Side-chain substitutions in a minibinder to a bacterial globin

The target is a globin domain-containing protein from the Bacteroidota/Chlorobiota group, possibly a single domain of the full protein.

Target sequence: MTPRQQELVRTSFLLVQSQQSRITELLYEELFRLEPASKALFRGDISEQQKKLMRMLQIAIENIDNKVELQTMLFNLGMIHQSYGVEEHHFVSFGKSLNFALKSVLKEAFTPEVEASWLAAYHYFAVTMKNFPHSSDTVQLPHN

Starting binder sequence: MKKKKKKFKRLSKKLRKLLKKVQKELEKKGASDEQIARVLFNMKIEYFKKNFPDYTQEEIDLLMLLFFELR

Computed backbone of the complex, before any changes:
């Protein structure tokens, strides 16, 4: 992600902050349309999961230019999602659902450049989440 | 329950100081952001596993997420 893309994600997310409930509603409706069986992955109150998603997304965006903080958070989320049985096709469908929800709410503000910036951001989030460190196999010492 | 909540808060404060220290050392050694993130992530897991040995892996994962949320 370029600094320009990071800024566009940050500014467009500010535009939708008052519509967080609508974003999560559209996202989950589209996700369940694309992945009907994924409902089994959501055992709790959907409303609480929607609030959690928006909080996590907000924190990720607030740290979008702080790669250490962002990557450690994304590793944690990736580990949690793996434990719930989330697979590659779920990441793909979630990305499509997020794009659908943002386009629906941002409308004309969701320009081709803003959309490309969000696709780049989500790609980075998903790849990082899938590459979280597995426990004892990785003893990382810089500049060995 | 209340005992574990106070323990978590105390340990989190101590852990934040330790993580900041290690990050600064790694930066001085020229580590990349990805290298630093991997080290800090592993330190968090081991720290919570040691201090909550009766917790399942899922419970540890949620403690680590809560640690992020309470920054």
């Amino acid at each position: 992600m370029t600094p320009r893309q990071q800024e566009l994600v940050r500014t467009s997310f500010l535009l939708v902050q008052s519509q967080q409930s609508r974003i999560t509603e559209l996202l989950y409706e589209e996700l369940f349309r694309l992945e009907p069986a994924s409902k089994a992955l959501f055992r709790g109150d959907i409303s609480e999961q929607q609030k959690k998603l928006m909080r996590m997304l907000q924190i990720a965006i607030e740290n979008i230019d702080n790669k250490v903080e962002l990557q450690t958070m994304l590793f944690n989320l990736g580990m949690i999602h793996q434990s719930y049985g989330v697979e590659e096709h779920h990441f793909v469908s979630f990305g499509k659902s997020l794009n659908f929800a943002l386009k629906s709410v941002l409308k004309e503000a969701f320009t081709p450049e803003v959309e490309a910036s969000w696709l780049a951001a989500y790609h980075y989030f998903a790849v990082t989440m899938k590459n979280f460190p597995h426990s004892s196999d990785t003893v990382q010492l810089p500049h060995n | 329950m209340k005992k574990k909540k106070k323990k978590f808060k105390r340990l989190s404060k101590k852990l934040r100081k330790l993580l900041k220290k290690v990050q600064k050392e790694l930066e001085k050694k020229g580590a990349s952001d990805e290298q630093i993130a991997r080290v800090l992530f592993n330190m968090k897991i081991e720290y919570f596993k040691k201090n909550f040995p009766d917790y399942t892996q899922e419970e540890i994962d949620l403690l680590m997420l809560l640690f992020f949320e309470l920054r």

All structures and effects described here are computational predictions, and none has been confirmed by experiment.

Given R to P at binder position 71, the model expects binding about equal to that of the starting design, which remains the reference for comparison. This terminal arginine forms a salt bridge with target E69, whereas proline makes no steady contact. Binder I45 also leaves target M79, so both interactions appear dispensable here.

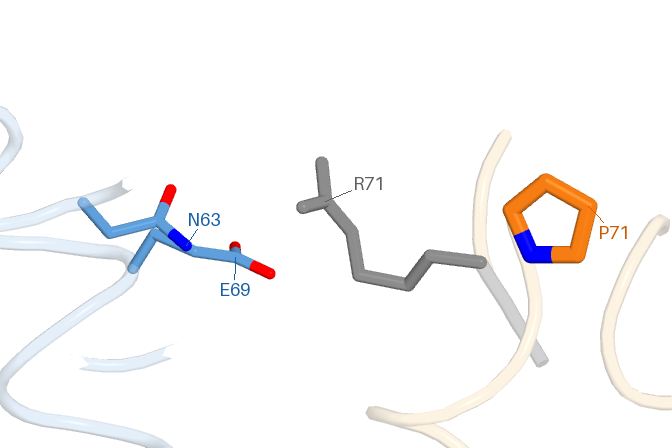
R to P at position 71 near target N63 and E69, with the old side chain gray, the new one orange and target residues blue. Only one of the repeated predictions is pictured each time, with dashes for its possible hydrogen bonds; only those that persist from model to model count as bonds in the text.

Substituting G to T at position 30 makes the predicted hold neither tighter nor looser. Neither residue engages the target steadily from this binder loop, and the reference stands.

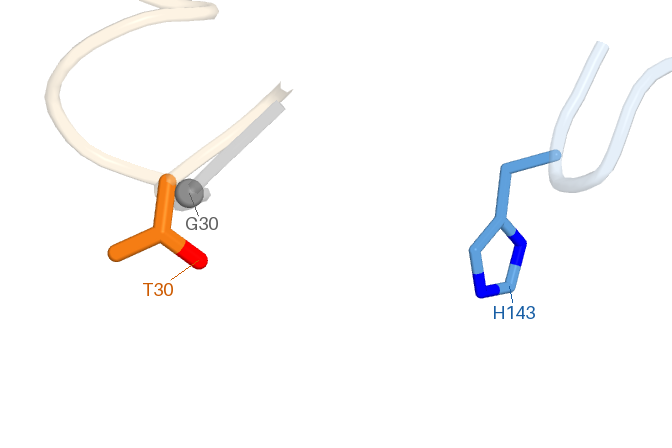
G to T at position 30, with target H143.

In the mutant with F to M at position 41, predicted recognition is far poorer, and the substitution is dropped. From the binder's second helix, both side chains lie against target F75, N76, M79 and P133. Since the partners are unchanged, the likely difference is fit: a flexible methionine may fill this largely nonpolar site less well than a flat, rigid ring.

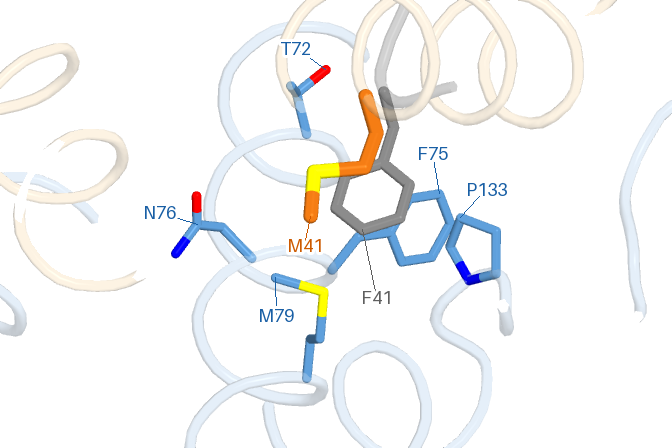
F to M at position 41, with target F75, N76, M79 and P133.

With F to Y at position 41, N to S at 42 and K to R at 44, modelled binding is weaker than for the reference, which is retained. Tyrosine keeps the phenylalanine's partners, serine loses a marginal contact with target P133 and T138, and arginine gains a salt bridge to target E69 and contact with T72. The tyrosine hydroxyl may suit its nonpolar surroundings poorly, but no single substitution can be blamed.

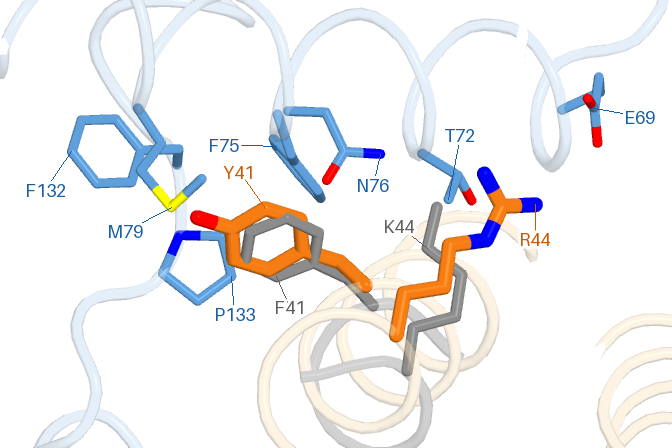
F to Y at position 41 and K to R at 44, with target E69, T72, F75, M79 and P133.

Given A to E at position 31, K to E at 49 and E to K at 58, binding is expected to be essentially unaltered. The first two positions have no steady target contact, and the third only grazes target Y84 with either charge. None is carried forward.

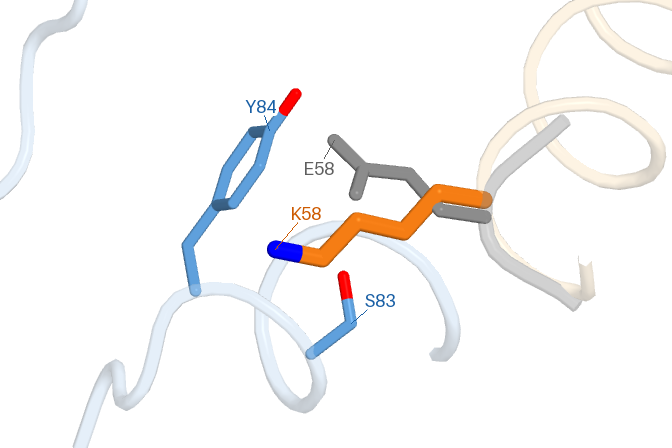
E to K at position 58, with target S83 and Y84.

Combining L to H at position 40, N to F at 42 and D to N at 61 gives a much tighter predicted hold, and this mutant becomes the reference. Where asparagine scarcely reached the target, F42 lies against P133, H134, S135 and V139 of a target loop. Binder F41 adds contact with target F132, although binder R38 loses its hydrogen bond to the backbone of target N131. Position 40 still only brushes target V68 and T72, and position 61 still rests on I80. The new aromatic surface is a plausible source of the gain, though its effect is not isolated.

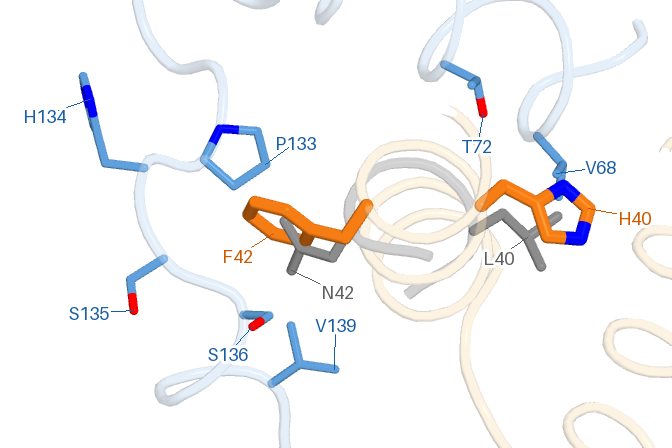
N to F at position 42 and L to H at 40, with target V68, T72, P133, H134, S135 and V139.

In the mutant with R to K at position 38, H to Y at 40 and F to K at 42, computed recognition is poorer, so the reference stands. K38 keeps target F75 and P133 and adds V139, while Y40 settles against target V68 and T72. K42 retains V139 but trades the contacts with target P133, H134 and S135 for a hydrogen bond to the D137 backbone. Lost aromatic packing may outweigh these gains, although binder Q23 also loses contact with target V68.

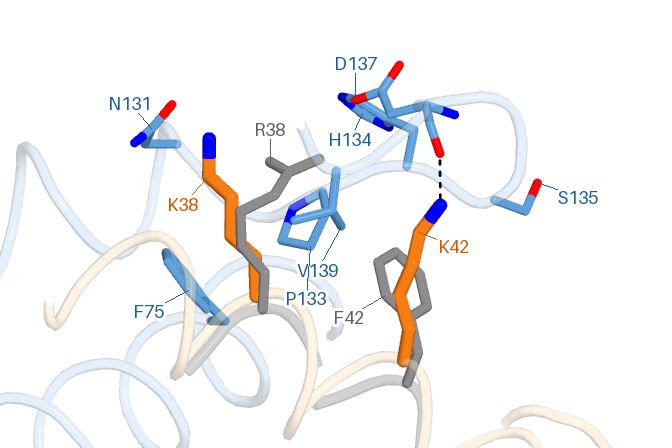
F to K at position 42 and R to K at 38, with target F75, P133, H134, S135, D137 and V139.

With L to Y at position 26, predicted binding is about equal to that of the reference. Tyrosine reaches from the first helix to target L141, which leucine does not, but this contact near the target's terminus seems to add little and is not kept.

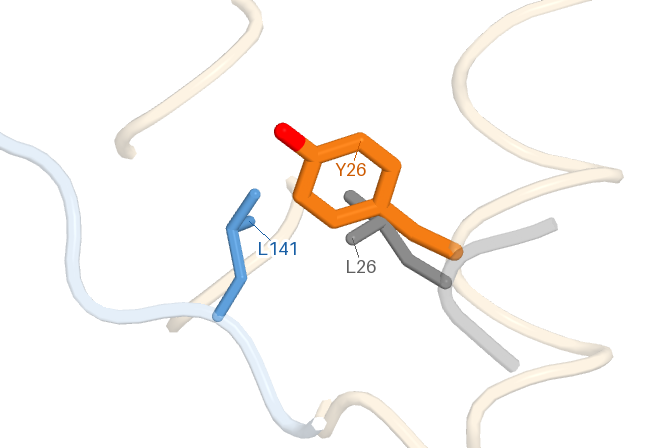
L to Y at position 26, with target L141.

Given Q to F at position 23, K to E at 28 and F to V at 68, the model expects little change in binding, and the reference is retained. F23 rests on target V68 as glutamine did, and position 28 stays clear of the target. In the third helix, valine keeps target M73 and gains I59 while giving up E69, T72 and N76. A smaller nonpolar residue thus seems tolerable there, at least in this combination.

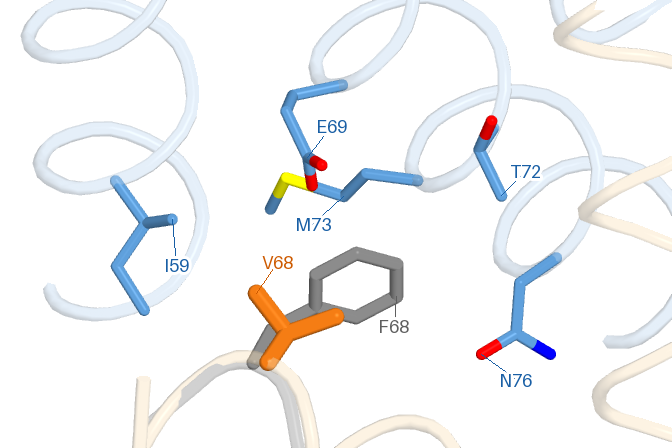
F to V at position 68, with target I59, E69, T72, M73 and N76.

Substituting M to G at position 64 tightens the predicted hold, and this mutant becomes the reference. Methionine presses against target N76, which glycine hardly touches. Binder K44 now forms a hydrogen bond with N76, binder N61 makes one involving the backbone, and binder R16 gains a salt bridge to target E69. Binder F41 and F68 lose contact with target F132 and N76, respectively. Glycine usually destabilizes helices, but removing bulk here may give polar neighbours better access to N76.

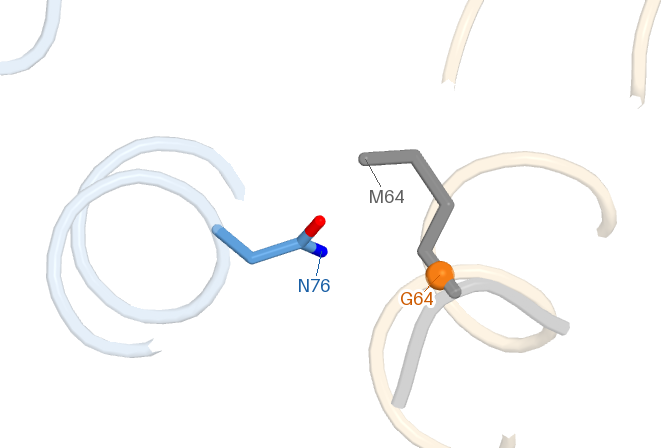
M to G at position 64, with target N76.

In the mutant with A to S at position 37, R to Y at 38 and N to V at 61, predicted recognition is poorer, and the reference stands. Serine exchanges packing on target Q71 and F75 for a hydrogen bond to the V68 backbone. Y38 and V61 keep their predecessors' partners, with Y38 adding target V139. Elsewhere, the R16 salt bridge and the contact of binder L65 with target I80 disappear. These losses may matter, but cannot be traced to one substitution.

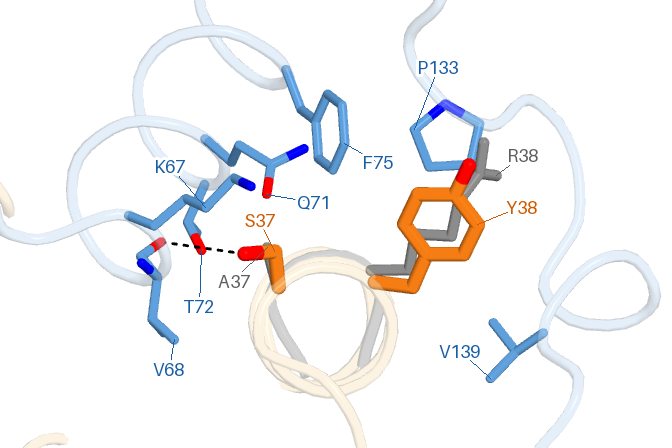
A to S at position 37 and R to Y at 38, with target V68, Q71, F75, P133 and V139.

With L to R at position 19, modelled binding is weaker than for the reference, and the substitution is dropped. Leucine has no steady target contact, whereas arginine pairs with target E69 as binder R16 loses that partner. The new salt bridge therefore only replaces an existing one, perhaps with less favourable geometry.

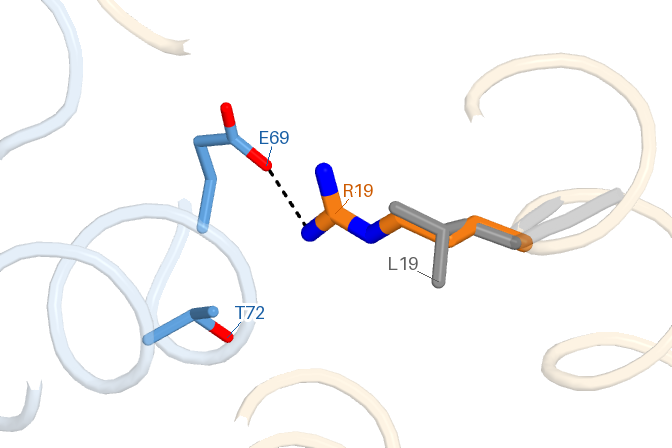
L to R at position 19, with target E69 and T72.

Given L to R at position 19 together with E to D at 58 and L to Q at 65, expected binding is about the same as for the reference, which is retained. The binder shifts on the target, and R19 now only grazes target T72. Position 58 remains marginal, while Q65 leaves target N76 and L77, keeps I80, and packs and hydrogen-bonds with Y84. The R16 salt bridge and K44 hydrogen bond are lost, so the contacts of the new pose may be compensating.

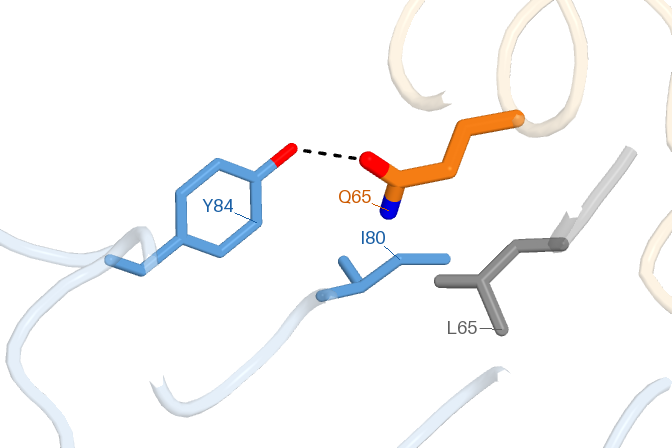
L to Q at position 65, with target I80 and Y84 and the old binder superimposed on the new pose.

Exchanging L to I at position 70 leaves the predicted hold much as it was. Neither isomer makes steady target contact from the binder's tail, and the reference stands.

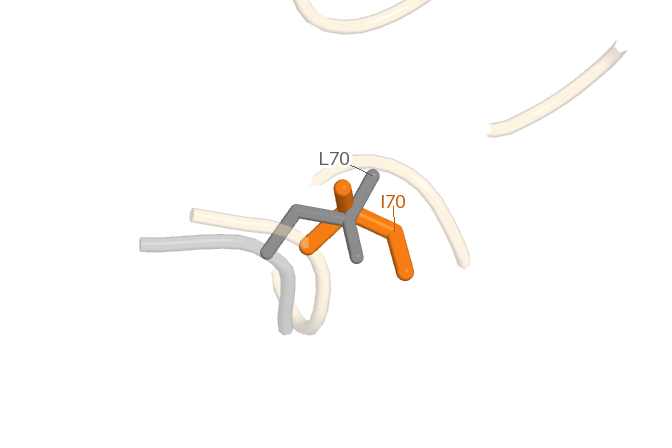
L to I at position 70, with no target residue close enough to draw.

In the mutant with F to S at position 41, F to L at 42 and R to A at 71, computed recognition is poorer, and none is kept. S41 retains only target F75, L42 retains only P133, and position 71 is marginal before and after. Binder N61 also loses its hydrogen bond to target N76. New hydrogen bonds to target N131 apparently fail to make up for the surface the rings covered.

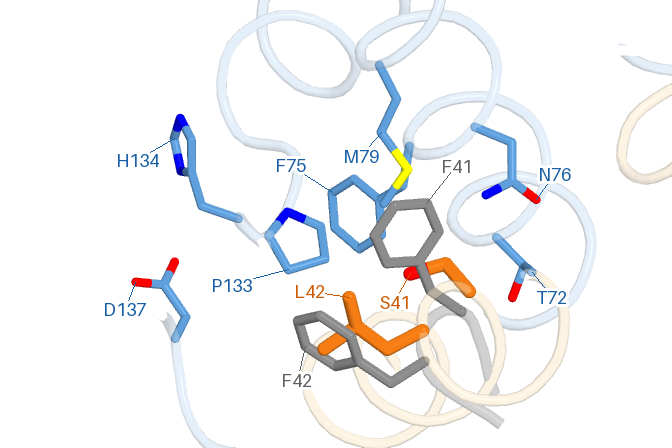
F to S at position 41 and F to L at 42, with target F75, N76, M79, P133 and H134.

With E to N at position 34, A to S at 37 and L to M at 65, predicted binding roughly matches the reference, which is retained. N34 still hydrogen-bonds to target Q71. S37 bonds to Q71 and the V68 backbone, this time preserving its packing on Q71 and F75. M65 keeps target N76, L77 and I80 and extends to M56 and M73. The loss of the N61 hydrogen bond may offset these additions.

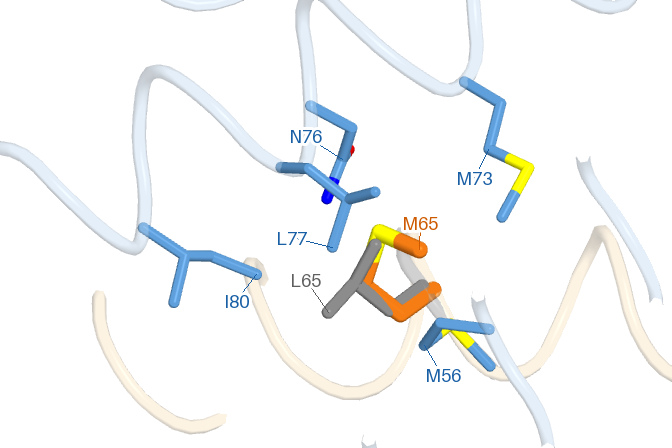
L to M at position 65, with target M56, M73, N76, L77 and I80.

Given L to Q at position 26, A to H at 31 and F to W at 42, the model expects essentially unaltered binding, and the reference stands. Positions 26 and 31 have no steady target contact. Tryptophan keeps the phenylalanine's partners, adds target S136 and V139, and hydrogen-bonds to the S135 backbone. This loop appears to accept a larger aromatic residue without clearly rewarding it.

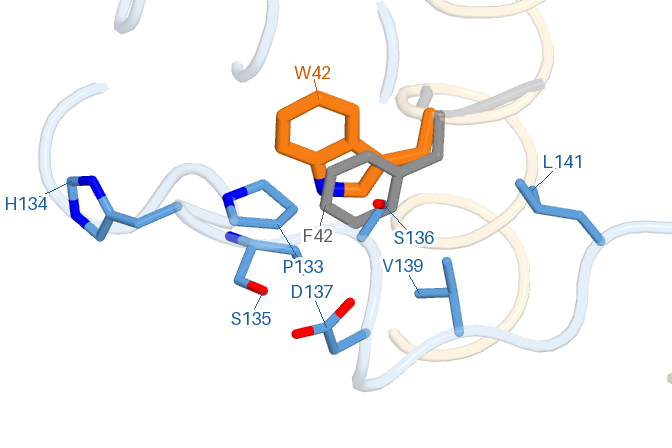
F to W at position 42, with target P133, H134, S135, S136 and V139.

Substituting Q to V at position 23 makes the predicted hold much looser, and the mutant is discarded. Glutamine rests on target V68, which valine scarcely reaches, and the R16 salt bridge is lost. Since phenylalanine was tolerated here in combination, reach may matter more than polarity, although the contacts do not fully explain so large an effect.

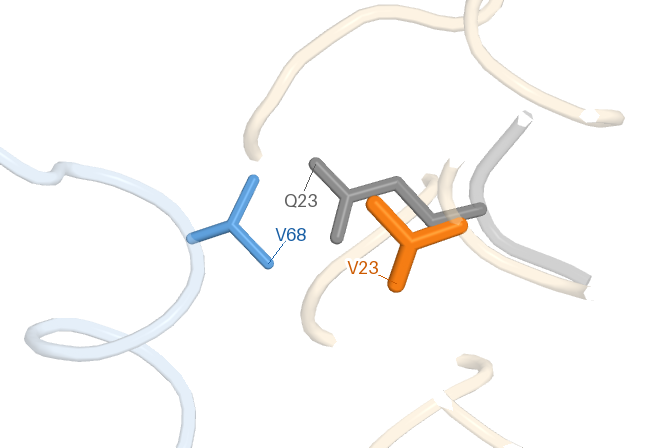
Q to V at position 23, with target V68.

In the mutant with R to E at position 16, E to L at 34 and E to Y at 69, predicted recognition is poorer, so the reference stands. L34 keeps a backbone hydrogen bond with target Q71 and adds packing on Q71 and F75. Y69 meets target R55, M56 and I59, as glutamate did. E16 cannot form the salt bridge to target E69, and the acidic charge beside target R55 is gone. Either could contribute to the decline.

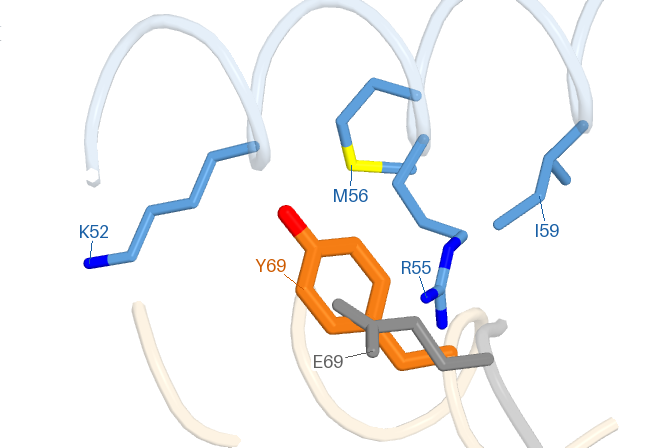
E to Y at position 69, with target R55, M56 and I59.

The best design overall carries L to H at position 40, N to F at 42, D to N at 61 and M to G at 64. It is predicted to bind far better than the starting design, with a confidently modelled interface.

Final binder sequence: MKKKKKKFKRLSKKLRKLLKKVQKELEKKGASDEQIARVHFFMKIEYFKKNFPDYTQEEINLLGLLFFELR

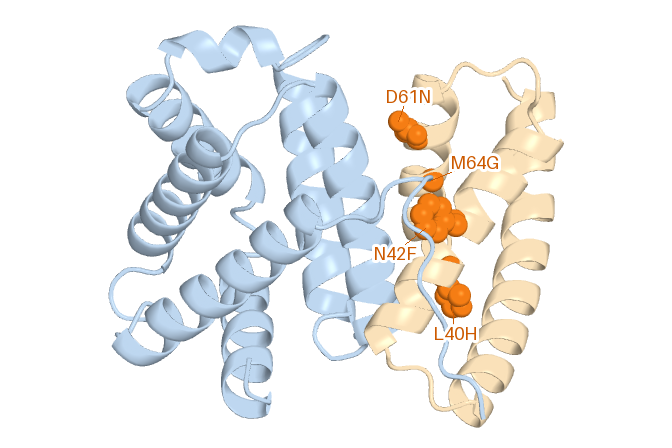
The final complex, with the target pale blue, the binder pale orange and side chains differing from the start as orange spheres.

The predictions favour a binder that covers the target's helical surface from V68 to I80 together with the loop around P133. They favour phenylalanine at binder position 41, against target F75, M79 and P133, and an aromatic residue at 42, either phenylalanine or tryptophan, along that loop. Position 23 appears to need a side chain long enough to reach target V68. Glycine is preferred to methionine at 64, leaving binder K44 and N61 to hydrogen-bond with target N76. Binder R16 supplies a salt bridge to target E69, while the nonpolar residues at 65 and 68 provide packing but tolerate some variation. The predictions argue against methionine at 41, valine at 23, arginine introduced alone at 19, and combinations that remove the ring at 42. They give little reason to alter the binder's loop and tail, or to add a contact merely because it is within reach.